An exposed phenylalanine, set among strands that mix small hydrophobic side chains with charged ones, distinguishes the site considered here on a glycosyl hydrolase 115 C-terminal domain-containing protein from Bacteroidota. Its partner is a 73-residue minibinder, and each design is compared with the current lead, the best design up to that point. None of these binders has been made or assayed; all structures and effects on binding are computed.

Target sequence: MFDDTILFEEKNGFVAVEAEHFYKQSKSQIRQWFRVSTAEVPSVDNYQDTEHSNNASNQSYIEILPDTRITHADKLVCGDNFSDKPGVLGIVHYQVKINSSGRYYVWVRAFSTGSEDNGIHVGINNTWPLHGQKMQWCEGKNKWTWASKQRTKEVHCGVPNEIYLDFETAGIHDIQFSMREDGFEFDKFILTKDINYSPM

Starting binder sequence: MREIEVVFDGKTKRAIETGSPESPENVNDSSFVSFIEIDGKKYAAWLEKIDDEKDPSKAKYEITETPQEIKDD

Predicted complex (target, then binder):
């Protein structure tokens, strides 16, 4: 809606977007998304992570920084290095044209080095529906790994097929991701109507 | 429609490229999604070009993620 040169179109119930192709970010005063590539790494105070661009799609990804909770023992500070509520900190925005309305399952490819609580939120048009919240990784440490699972009180590693967005209308939509944990590394995402599909 | 050579799980296959999602003009990705047909089945497939060939009909591609089968029903 805001930049016609950065618009991705769904066809056949499928669209895929590289995370570095966001058209804007918001709520970025405390934590900000940085593009990371083999050519450039972020210049951010206390940047300690090894960049992982060589195995990222297009050798590029984004990371929400600063990363201050690196291990399980580091202090969790809500509203600073962690946000259990969506849409509060570090929002990246993507323009996606949906031709076929309905339910789209969301797959995200991410890299985690330590915590089983690695997570992110997904929303649409400045709304944060229940089934976009608390996308969760547990498996695949130290490699790029796909997930489409929702963390719940009962299932901390996430319930499969419970991360989705319902598009009531066709047209251009603002797909949004917001921070849950700082230091999250985000390569690309897929929206698909096929519940049985897995990119893994 | 054109024939392309794709590699998946270490095996080379001939595919028919039937279309692609539209992308912004200023996006020049080395990894992209295309719609292909292999042995009569249609897929949305993530492709990465693996050679320096500039002619798409002669270029070699790898399918880098599990493709999604496109079902008519």
């Amino acid at each position: 809606m805001f930049d016609d040169t950065i618009l991705f179109e769904e066809k056949n119930g499928f669209v895929a977007v590289e995370a570095e192709h966001f058209y804007k970010q918001s709520k970025s005063q405390i934590r900000q998304w940085f593009r990371v590539s083999t050519a450039e790494v972020p210049s951010v105070d206390n940047y300690q992570d090894t960049e992982h661009s060589n195995n990222a799609s297009n050798q590029s990804y984004i990371e929400i920084l600063p990363d201050t909770r690196i291990t399980h023992a580091d202090k969790l500070v809500c509203g600073d290095n962690f946000s259990d509520k969506p849409g509060v900190l570090g929002i990246v925005h993507y323009q996606v044209k949906i031709n076929s309305s309905g339910r789209y399952y969301v797959w995200v490819r991410a890299f985690s080095t330590g915590s089983e609580d690695n997570g992110i939120h997904v929303g649409i048009n400045n709304t944060w529906p229940l089934h976009g919240q608390k996308m969760q990784w547990c498996e695949g440490k130290n490699k790029w790994t796909w997930a489409s699972k929702q963390r719940t009180k009962e299932v901390h590693c996430g319930v499969p097929n419970e991360i989705y967005l319902d598009f009531e209308t066709a047209g251009i939509h603002d797909i949004q991701f917001s921070m849950r944990e700082d230091g999250f590394e985000f390569d690309k995402f897929i929206l698909t109507k096929d519940i049985n599909y897995s990119p893994m | 429609m054109r024939e392309i050579e794709v590699v998946f799980d270490g095996k080379t296959k001939r595919a028919i490229e039937t279309g692609s999602p539209e992308s912004p003009e200023n996006v020049n990705d080395s990894s992209f999604v295309s719609f292909i047909e292999i042995d009569g089945k249609k897929y949305a497939a993530w492709l990465e070009k693996i050679d320096d060939e500039k002619d798409p009909s002669k270029a070699k591609y790898e399918i880098t993620e599990t493709p999604q089968e496109i079902k008519d029903d």

## Design 1: Trp46→Gln/Gln68→Val

Binder Trp46 lies on a strand against target Ala16, Lys188 and Ile190, while loop residue Gln68 contacts target Phe14 and Tyr197 and hydrogen-bonds to Thr192. For the Trp46→Gln/Gln68→Val variant, predicted affinity falls sharply relative to the starting binder, which remains the lead. No reliable bound arrangement emerges. Losing either the broad indole surface or the hydrogen-bonding amide could be responsible.

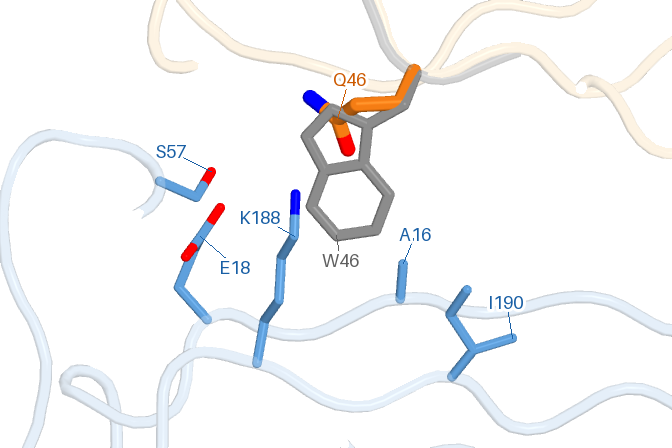
Trp46→Gln overlaid on the earlier pose, with the old side chain in gray, the new one in orange, and target residues including Ala16, Lys188 and Ile190 in blue. Here and below, any dashes link polar atoms that lie close in one sampled model; only those that persist from model to model count as bonds in the text.

## Design 2: Glu22→Ile

Glu22, in a binder loop, holds its negative charge close to target Glu9. Glu22→Ile appears beneficial to predicted binding and is carried forward. The isoleucine only grazes target Ala16; binder Val33 gains contact with that alanine, while Pro24 loses contact with target Thr5, Ile6 and Leu7. Relief of charge repulsion is a likelier explanation than added packing.

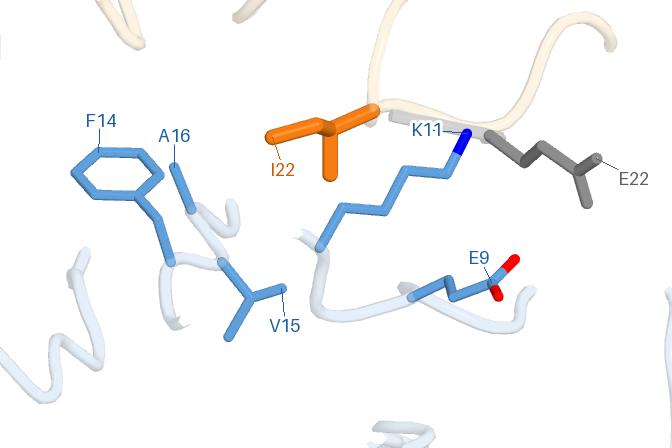
Glu22→Ile beside target Glu9, Phe14 and Ala16.

## Design 3: Ala44→Phe

The methyl group of binder Ala44, on the same strand as Trp46, rests against target Phe14. Ala44→Phe gives a much worse predicted binder and is discarded. The complex cannot be modelled with confidence, which suggests that a second ring has no room here.

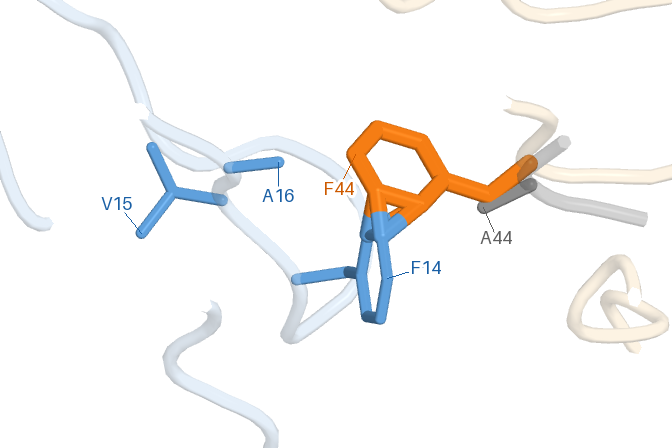
Ala44→Phe with target Phe14, Val15 and Ala16.

## Design 4: Pro21→Asn

Binder loop residue Pro21 has no persistent contact with the target. When it comes to Pro21→Asn, modelled binding improves, and this design becomes the current lead. Asn21 forms a main-chain hydrogen bond with target Glu9, also bonds to the backbone of Glu9, Phe14 and Ala16, and lies against Val15. Binder Phe35 gains contact with target Phe14. Proline has neither a backbone NH nor a polar side chain, so asparagine probably satisfies backbone groups that proline cannot.

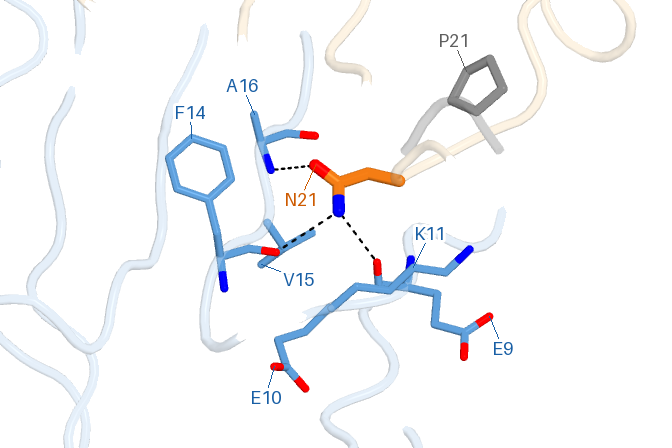
Pro21→Asn near target Glu9, Phe14, Val15 and Ala16, with the old binder overlaid on the new pose.

## Design 5: Thr64→Val

Thr64 sits in a binder loop without lasting target contact. If Thr64→Val goes ahead, the current lead is expected to remain the better binder, so threonine stays. Valine makes no lasting contact either, and the interface does not explain the loss.

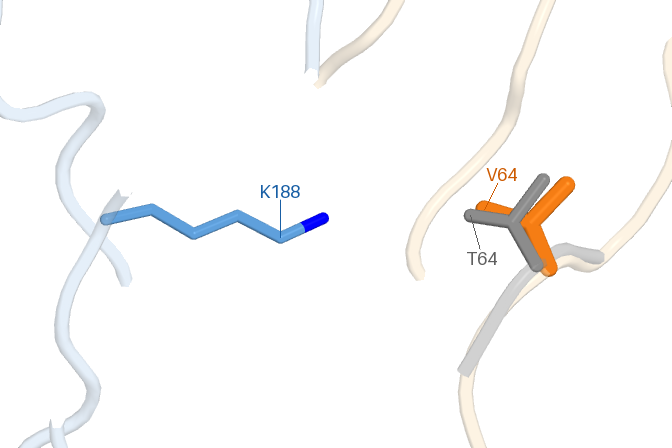
Thr64→Val with target Lys188.

## Design 6: Ser20→Tyr/Trp46→Val

Binder strand residue Ser20 hydrogen-bonds through its backbone to target Lys11, and Trp46 covers target Ala16, Lys188 and Ile190. For the Ser20→Tyr/Trp46→Val variant, computed affinity drops far below that of the current lead, and neither mutation is kept. The binder docks differently, with Tyr20 against target Glu18 and His21, hydrogen-bonded to the latter, and Val46 disengaged. Valine may be too small to replace the indole, although the tyrosine could also drive the rearrangement.

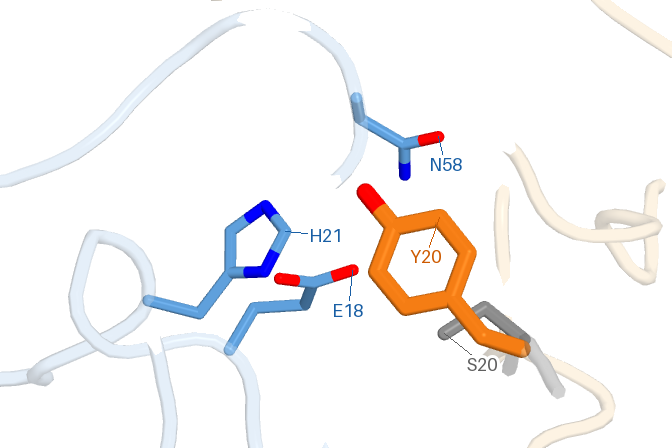
Ser20→Tyr near target Glu18, His21 and Asn58, with the old binder overlaid on the new pose.

## Design 7: Glu65→Arg

From a binder loop, Glu65 forms salt bridges with target Arg109 and Lys188 and both touches and hydrogen-bonds to Trp146. Glu65→Arg appears detrimental to predicted binding and is set aside. The binder shifts, leaving Arg65 without a stable partner. Charge reversal presumably turns attraction to this basic patch into repulsion.

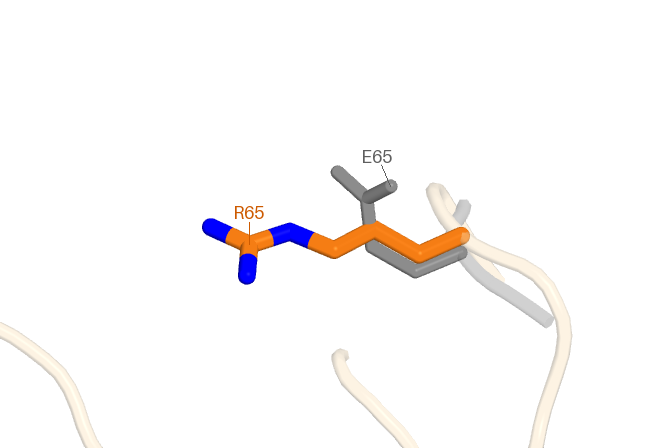
Glu65→Arg with the old binder overlaid on the new pose and no target residue near enough to draw.

## Design 8: Ala44→Met

Methionine puts a long, flexible side chain where binder Ala44 meets target Phe14. The prediction for Ala44→Met: a far weaker binder, leaving the lead unchanged. No dependable docking is found. Since a flexible chain fares poorly just as a rigid ring does, size is the likely constraint.

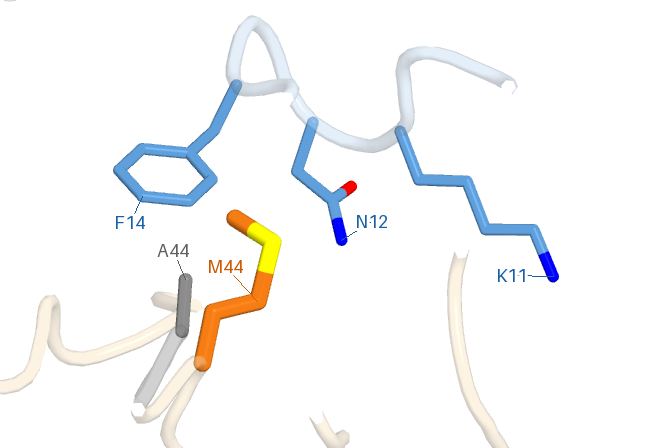
Ala44→Met with target Lys11, Asn12 and Phe14.

## Design 9: Phe35→Leu

Phe35 extends from a binder strand onto target Lys11 and Phe14. With Phe35→Leu, modelled binding becomes much worse, and phenylalanine is retained. The variant's placement is uncertain. Leucine is still hydrophobic, but may lack the reach and flat face needed to span these residues.

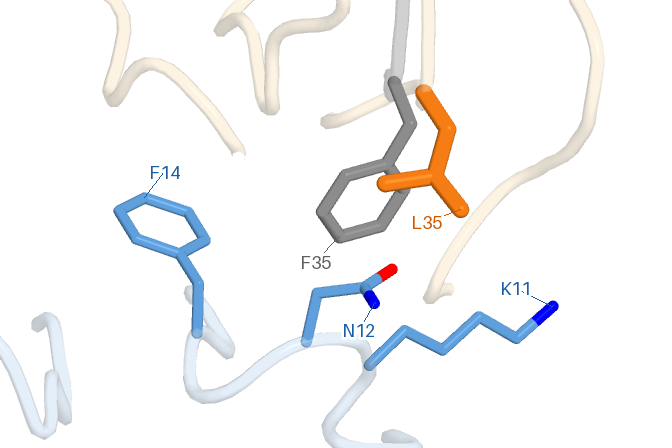
Phe35→Leu beside target Lys11, Asn12 and Phe14.

## Design 10: Ile22→Phe/Glu65→Tyr

In the current lead, Ile22 contacts target Ile6 and Phe8, while Glu65 engages target Arg109, Trp146 and Lys188. If Ile22→Phe/Glu65→Tyr goes ahead, the lead is predicted to be by far the better binder, so the pair is dropped. No convincing complex results. Forfeiting the salt bridges is a plausible cause, consistent with Glu65→Arg, but crowding at position 22 may contribute.

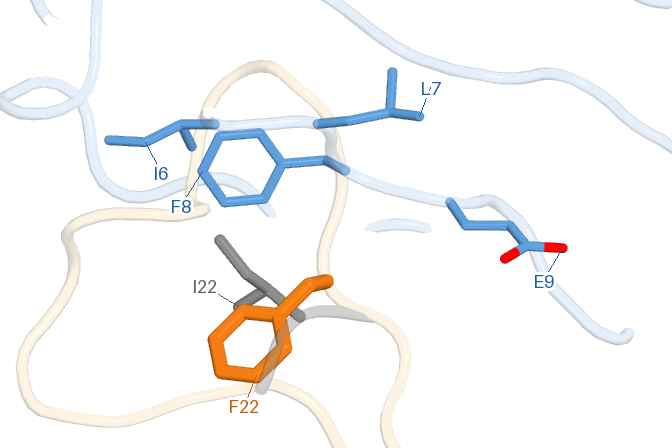
Ile22→Phe overlaid on the earlier pose, with target Ile6, Leu7, Phe8 and Glu9.

## Design 11: Val27→Leu/Asp29→Leu

Binder loop residue Val27 touches target Ile6 and His21; nearby Asp29 hydrogen-bonds to target His21 and Asn58 but lies close to the like-charged Glu20. For the Val27→Leu/Asp29→Leu variant, predicted affinity rises, and both mutations enter the lead.

Leu27 has no sustained contact, and Leu29 merely brushes target Ile6 and His21. Binder Ser30 and Ser31 lose their backbone hydrogen bonds to target Asn58. In exchange, Ser31 bonds to target Glu18, Phe35 reaches target Asn12, and Trp46 reaches target Val17. Removing a carboxylate near an acidic surface may let the binder's strands settle more closely, though neither mutation can be credited alone.

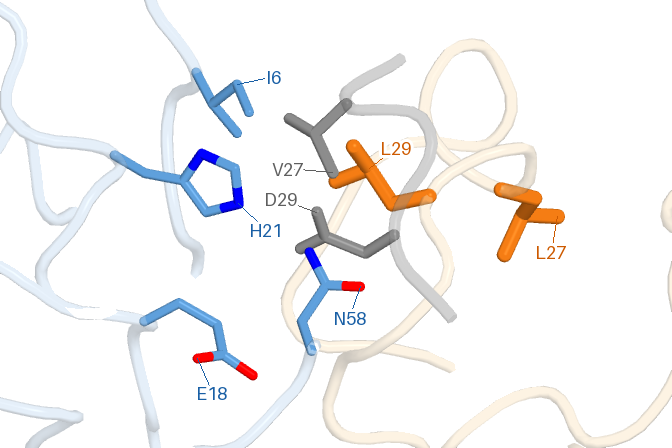
Val27→Leu/Asp29→Leu with target Ile6, Glu18, His21 and Asn58.

## Design 12: Glu48→Asp

Binder strand residue Glu48 hydrogen-bonds to the backbone of target Asn58. Glu48→Asp appears strongly detrimental to computed binding and is not adopted. Asp48 makes only glancing contact with target Ser57. The charge is unchanged, so the shorter side chain probably fails to reach its hydrogen-bond partner.

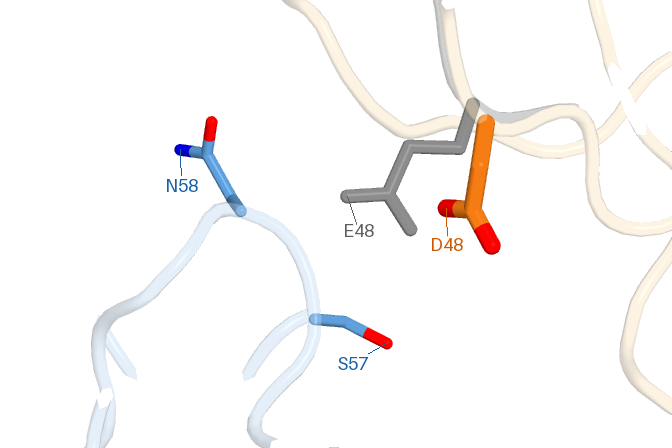
Glu48→Asp beside target Ser57 and Asn58.

## Design 13: Val33→Leu/Pro67→Met

Val33, on a binder strand, sits against target Phe14 and Ala16, while loop residue Pro67 skims target Tyr197. Val33→Leu/Pro67→Met yields a much poorer predicted binder, and the lead stands. Leu33 keeps the same partners and Met67 finds no stable one. Elsewhere, binder Glu48 loses its bond to target Asn58, and Glu65 loses its salt bridge to target Arg109 and its packing against Lys188. A bulkier residue 33 might pry the surfaces apart, or losing proline might loosen the loop bearing Glu65.

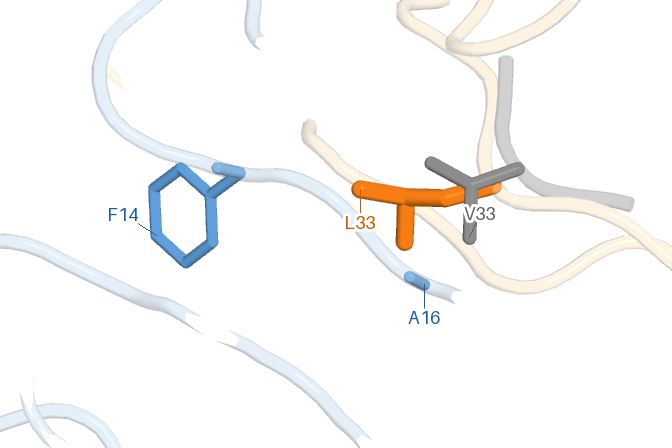
Val33→Leu with target Phe14 and Ala16.

## Design 14: Ser31→Gln

Binder strand residue Ser31 hydrogen-bonds to target Glu18. In the case of Ser31→Gln, predicted binding deteriorates greatly, so serine stays. No bound geometry can be assigned reliably. Glutamine can also donate hydrogen bonds, but may be too long for this gap.

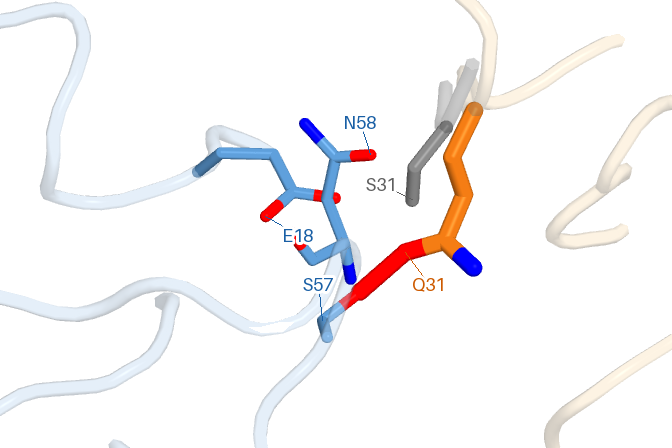
Ser31→Gln near target Glu18, Ser57 and Asn58.

## Design 15: Ile70→Leu

Ile70, in the binder's C-terminal loop, rests against target Asn12. If Ile70→Leu goes ahead, the current lead is expected to be outperformed as a binder, and the mutation is accepted. Leu70 touches the same asparagine, so the contacts do not account for the gain.

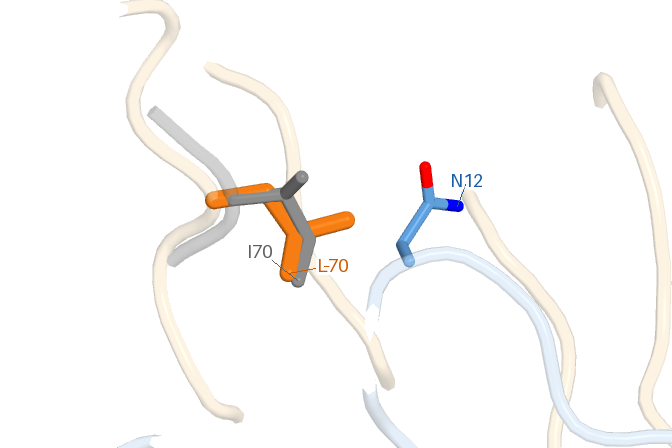
Ile70→Leu beside target Asn12.

## The resulting interface

The best design overall carries Pro21→Asn/Glu22→Ile/Val27→Leu/Asp29→Leu/Ile70→Leu. It is predicted to bind far better than the starting binder, through a confidently modelled interface.

Final binder sequence: MREIEVVFDGKTKRAIETGSNISPENLNLSSFVSFIEIDGKKYAAWLEKIDDEKDPSKAKYEITETPQELKDD

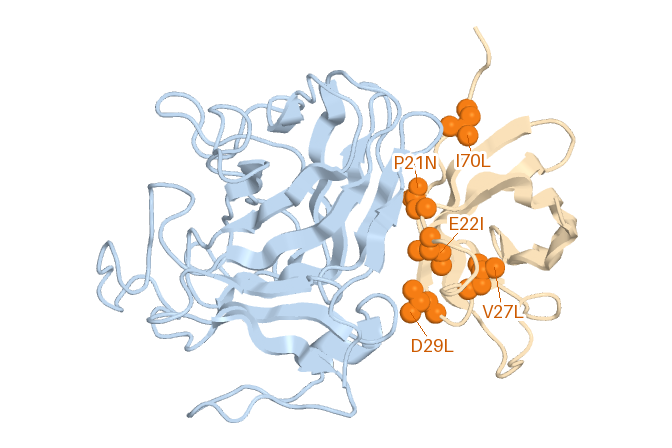
The whole final complex, with the target in pale blue, the binder in pale orange, and side chains that differ from the start as orange spheres.

The predictions favor a closely fitted hydrophobic centre around target Phe14, Ala16 and Ile190. On the binder, this means a small residue at 44 and an aromatic ring at 35, together with Trp46 and Val33, although the evidence for those two comes from paired mutations. At the margins, Ile22 covers target Phe8, and leucine is preferred to isoleucine at 70.

Around this centre, they favor polar groups of matching length and charge: binder Asn21 against the target backbone, Ser31 at target Glu18, Glu48 long enough to approach target Asn58, and Glu65 facing target Arg109 and Lys188. Binder Thr66 and Gln68 add hydrogen bonds to the target's C-terminal segment, though neither is varied alone. The changes to avoid are added bulk at 44 or 31, shortening at 48, loss of the rings at 35 or 46, a positive charge at 65, and acidic residues beside target Glu9 and probably Glu20.